# Designing a nanobody against riboflavin kinase

The target is riboflavin kinase from the Patescibacteria group, possibly a single domain of it.

Target sequence: MQKCYRGVVIRGESTGTKLGFPTANIALEDVNISGTYAGTVVVDDILYEAGIYANQRRNILETHILDFSGDLYGKTITVTLHEKIRNDEEFINKKILSKTIANDILRVREYFDKP

Starting nanobody, numbered sequentially rather than by an antibody scheme: EVQLVESGGGLVQPGGSLRLSCAASGRTSRILTMAWYRQAPGKGRELVAGIIVDVIIRYADSVKGRFTISRDNAKNTLYLQMNSLRPEDTAVYYCAAGRNKPGRGSALDPENFDYWGQGTLVTVSS

All structures and effects on binding described here are computed predictions, not laboratory measurements.

## The CDR3 loop

Do the binder substitutions N100P and S106N damage the interface? No, they likely benefit predicted binding, and both carry forward.

P100 loses the hydrogen bond N100 makes to the backbone of target F112, while position 106 stays peripheral. Binder R99, however, picks up a bond to that backbone and a salt bridge with target E49. Proline may stiffen the loop in a shape that suits R99, though neither substitution is tested alone.

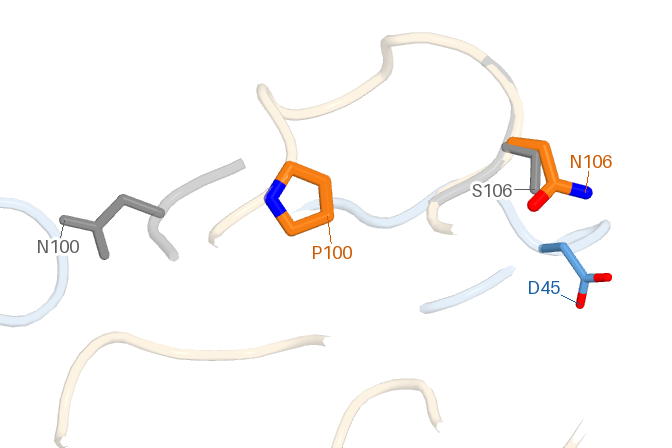
N100P and S106N near target D45, with the old binder laid onto the new pose, old side chains gray, new ones orange and target residues blue. Here and below, any dashes link polar atoms that lie close in one sampled model; some don't hold up in repeat predictions, and the text doesn't count them.

How would you describe the impact of P102L with A107T? Strongly negative, the prediction says, so neither is kept.

Binder L102 retains proline's contact with target E49 and also reaches D67. T107 keeps the backbone pairing with target D45 and adds hydrogen bonds to the D45 and L47 backbones. Only binder I52's contact with D45 disappears, so the contacts do not explain so large a drop.

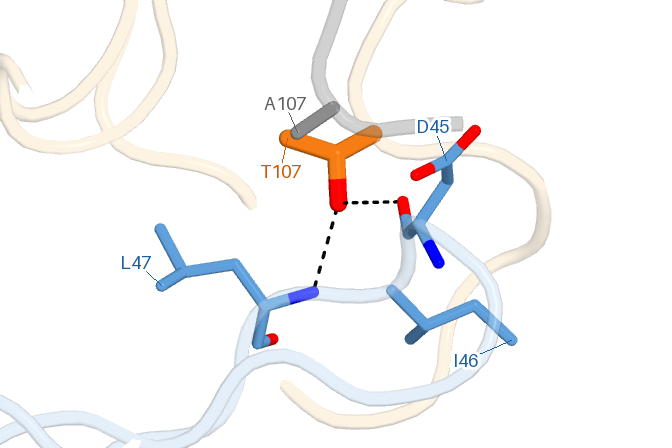
A107T beside target D45, I46 and L47.

## CDR2 and the neighboring loops

Where does a design with R30W and V53I stand against the best design so far? Behind it in predicted binding.

In CDR1, R30 hydrogen-bonds to the backbone of target Y111, F112 and K114, whereas tryptophan only grazes P115. In CDR2, position 53 shifts from target T40 to T80. A plausible cause is that tryptophan cannot replace arginine's several hydrogen-bond donors.

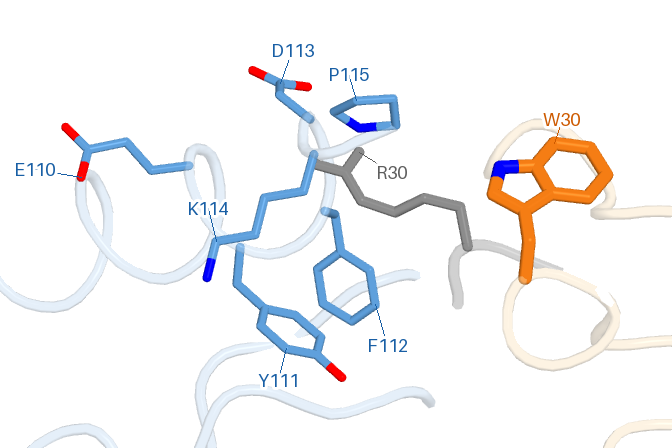
R30W beside target residues E110 through P115.

Does binding rise after I56V and R58I? No, it is predicted to fall steeply.

The shorter V56 still meets target V42 but no longer reaches T78. I58 lies against target D45, where arginine forms a salt bridge. Leaving that carboxylate beside a hydrocarbon is probably costly, and the reduced packing may add to it.

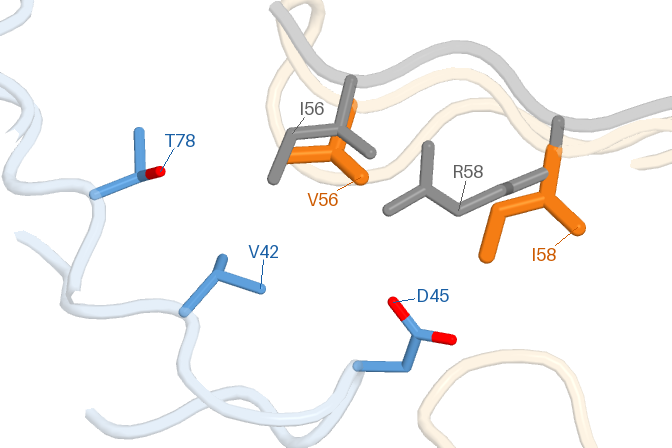
I56V and R58I with target V42, D45 and T78.

Do V53Y and A107L leave affinity intact? No, predicted affinity drops sharply.

Binder V53 rests on target T40, and A107 pairs its backbone with target D45. After the substitutions, the binder cannot be placed reliably, so its new contacts are unknown. One or both larger side chains may simply not fit.

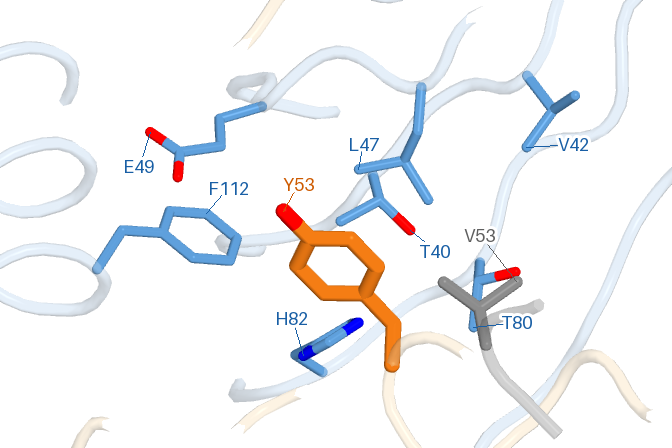
V53Y among target residues including T40, V42, L47 and T80.

## CDR1, CDR3 and the target's C-terminal end

What happens if we introduce R27N and R99S? Predicted binding decreases.

Binder R27 leans on target P115. R99 forms salt bridges with target E49 and D113, lies against F112 and bonds to its backbone. Neither replacement holds a lasting contact. Serine is short and uncharged, so losing R99's network seems the likelier cause.

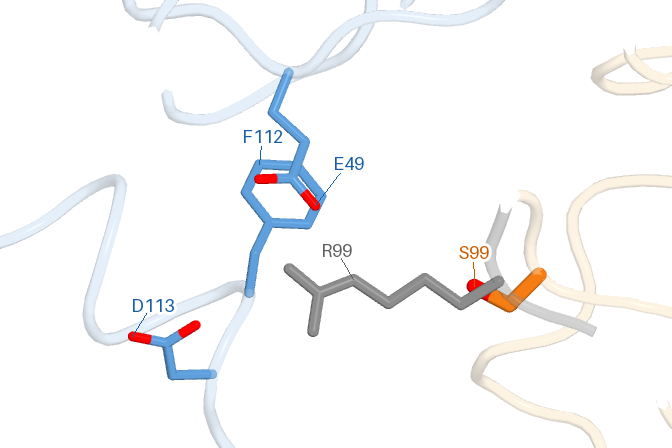
R99S with target E49, F112 and D113.

Does pairing R99T with F113M damage the interface? Yes, predicted binding suffers badly.

Threonine likewise loses all of R99's contacts, and binder R27, R30 and V53 each lose some packing. Binder position 113 has no stable contact with the target as either residue, so any cost there is presumably indirect, perhaps through the shape of CDR3.

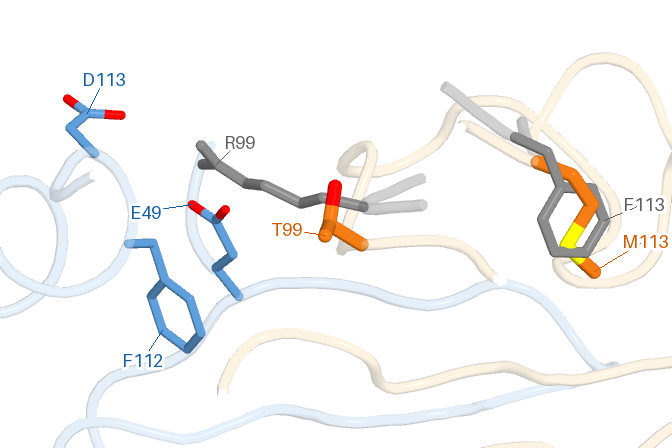
R99T and F113M with target E49, F112 and D113.

What impact would you expect from R27F with S29K? A positive one, by the prediction, and both join N100P and S106N in the best design so far.

F27 only brushes target P115, which R27 rests against. K29 skims target F112 through P115, where serine has no lasting contact. The clearer change is next door: binder R30 gains backbone-to-backbone hydrogen bonds with target F112 and K114, and trades packing on D113 and K114 for Y111. The pair may help by settling CDR1 along the target's tail.

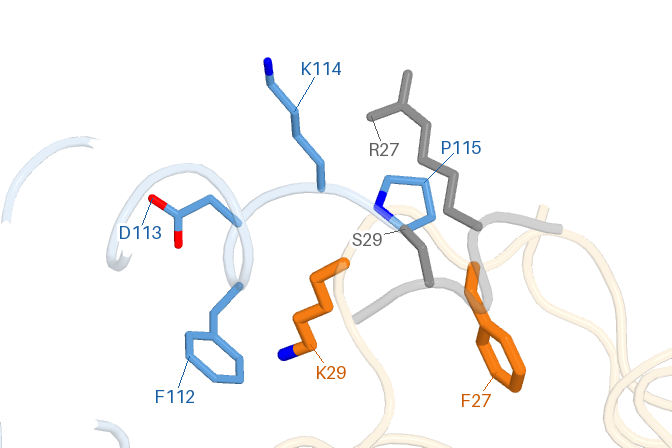
R27F and S29K beside target F112 through P115, with the old binder laid onto the new pose.

Where do K29R and L32F leave us relative to that design? Behind it, as modelled.

R29 grazes only target P115. Binder L32 nestles against target T40, L47 and F112, and phenylalanine exchanges T40 for H82. Meanwhile, R30 loses both of its new backbone pairings, suggesting that one or both larger residues nudge CDR1 out of place.

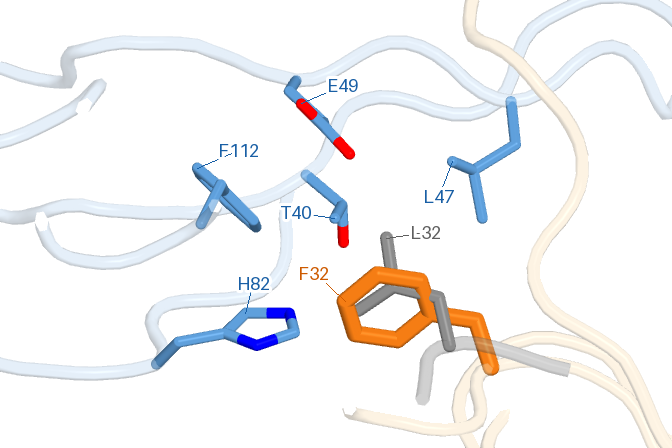
L32F among target T40, L47, E49, H82 and F112.

Does binding rise with K29S and R99T? No, the computed binding falls.

S29 skims the same target residues as lysine, but T99 lets go of target E49, F112 and D113. Binder R30 also loses its backbone pairings. Threonine probably lacks both the reach and the charge for this acidic site.

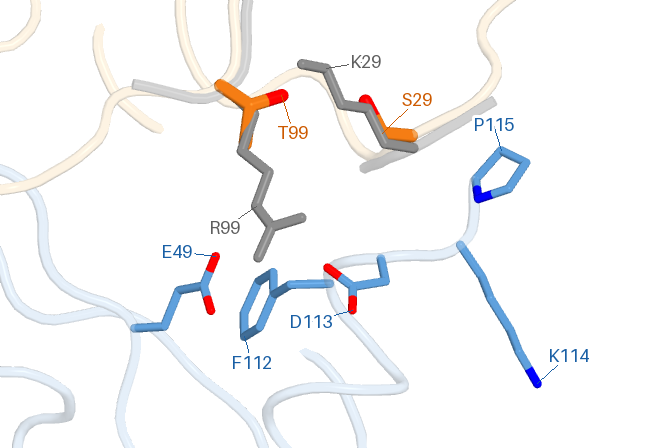
K29S and R99T with target E49 and F112 through P115.

Is affinity preserved after R99E and G105I? No, it is predicted to drop a long way.

E99 keeps none of arginine's contacts, and target E49 and D113 would be expected to repel it. I105, like glycine, only brushes target D45 and I46, though it could restrict how the loop bends.

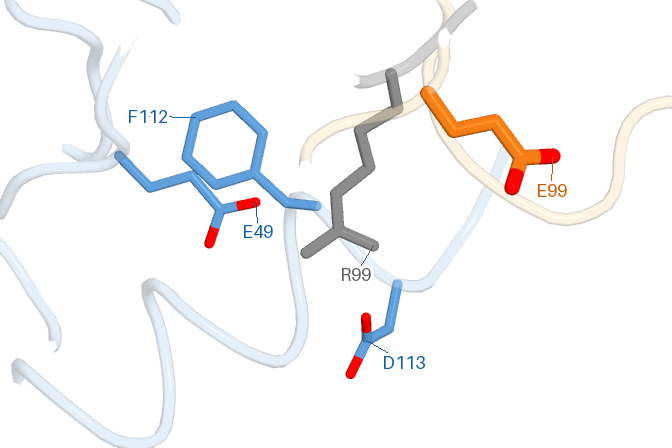
R99E with target E49, F112 and D113.

## The target's strands and the nearby acidic site

Suppose we introduce V53G and R99K: what happens to binding? It decreases in the prediction.

Lysine keeps the salt bridges with target E49 and D113 and the bond to the F112 backbone, but no longer lies against F112. Glycine gives up valine's contact with target T40, and binder G103 loses its backbone pairing with target L47. Conserving the charge apparently cannot make up for these losses.

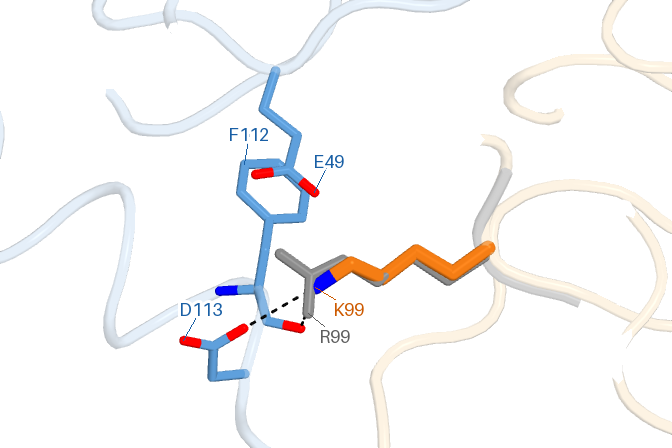
R99K with target E49, F112 and D113.

Does R99K harm the interface when it comes with V55L? Yes, modelled binding likely suffers.

L55 sits on target C4 just as valine does. K99 holds target E49 and touches F112, but loses the D113 salt bridge and the backbone hydrogen bond. Lysine's single amino group may serve several partners less readily than arginine's broad guanidinium.

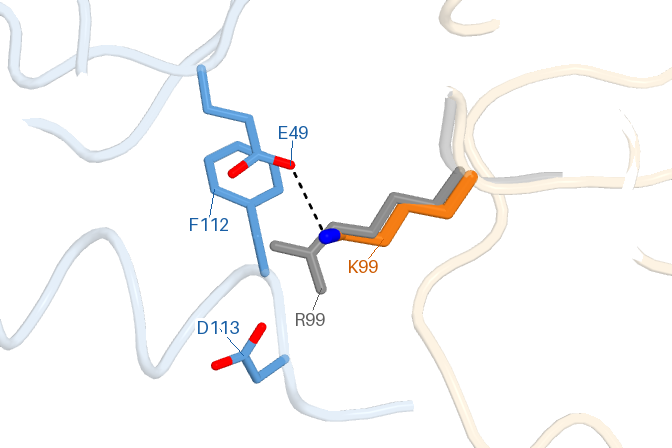
R99K beside target E49, F112 and D113.

How would you judge the impact of V55Y with I56G? Most likely negative for predicted binding.

Y55 leaves target C4 for V42 and T78, while G56 loses isoleucine's hold on V42. Binder V53 also slips from target T40, and G103 from L47. One aromatic ring seems a poor substitute for two branched side chains spread across these strands.

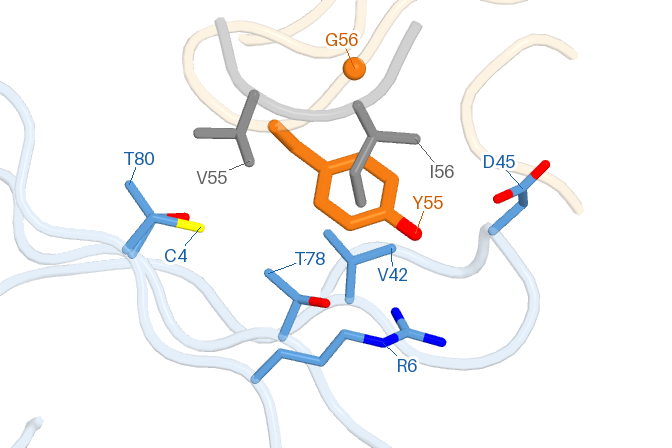
V55Y and I56G with target residues including C4, V42 and T78.

Where does a design with K29S and R99K stand against the best design so far? It is predicted to trail it.

S29 now grazes only target K114 and P115, while K99 reproduces all of arginine's contacts. The losses lie elsewhere: binder R30's backbone pairing with target F112, L32's contact with T40, and P100's with L47. Either substitution may subtly shift the loops even though the charge at 99 is satisfied.

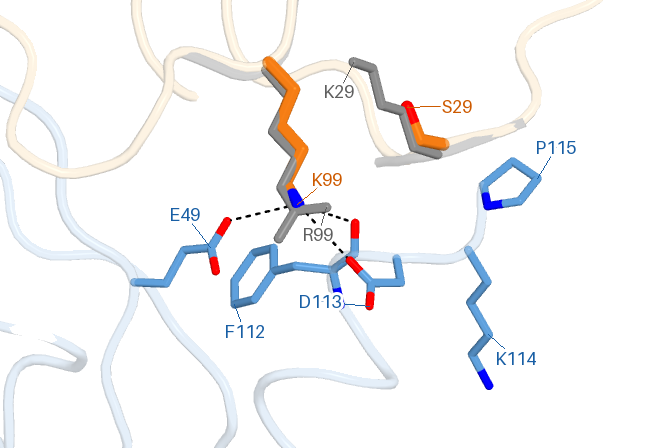
R99K and K29S with target E49 and F112 through P115.

## The whole interface

The best design overall carries R27F, S29K, N100P and S106N. It is predicted to bind far better than the start, with a confidently modelled interface.

Final sequence: EVQLVESGGGLVQPGGSLRLSCAASGFTKRILTMAWYRQAPGKGRELVAGIIVDVIIRYADSVKGRFTISRDNAKNTLYLQMNSLRPEDTAVYYCAAGRPKPGRGNALDPENFDYWGQGTLVTVSS

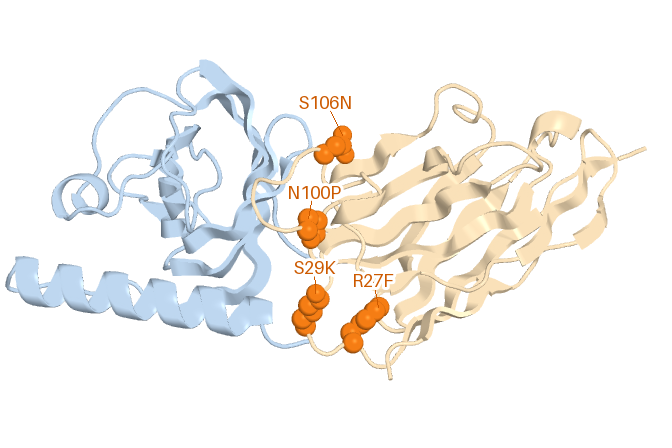
The final complex, with the target pale blue, the binder pale orange and side chains that differ from the start as orange spheres.

So what does this target want from a binder? Because substitutions come in pairs, each position's role is an inference. The predictions favor three binder arginines: R99 between target E49 and D113, R30 along the C-terminal backbone, and R58 opposite D45.

They also favor modest aliphatic side chains on the target's strands: binder L32 on T40 and L47, V53 on T40, V55 on C4 and I56 on V42. In CDR3, P100 rests on target L47, while G103 and A107 pair their backbones with L47 and D45. P100 with N106, and F27 with K29, seem to help mainly by positioning their neighbors.

The predictions argue against replacing those arginines, even with lysine at 99, against adding bulk at 32, 53 or 107, and against trimming 53 or 56 to glycine.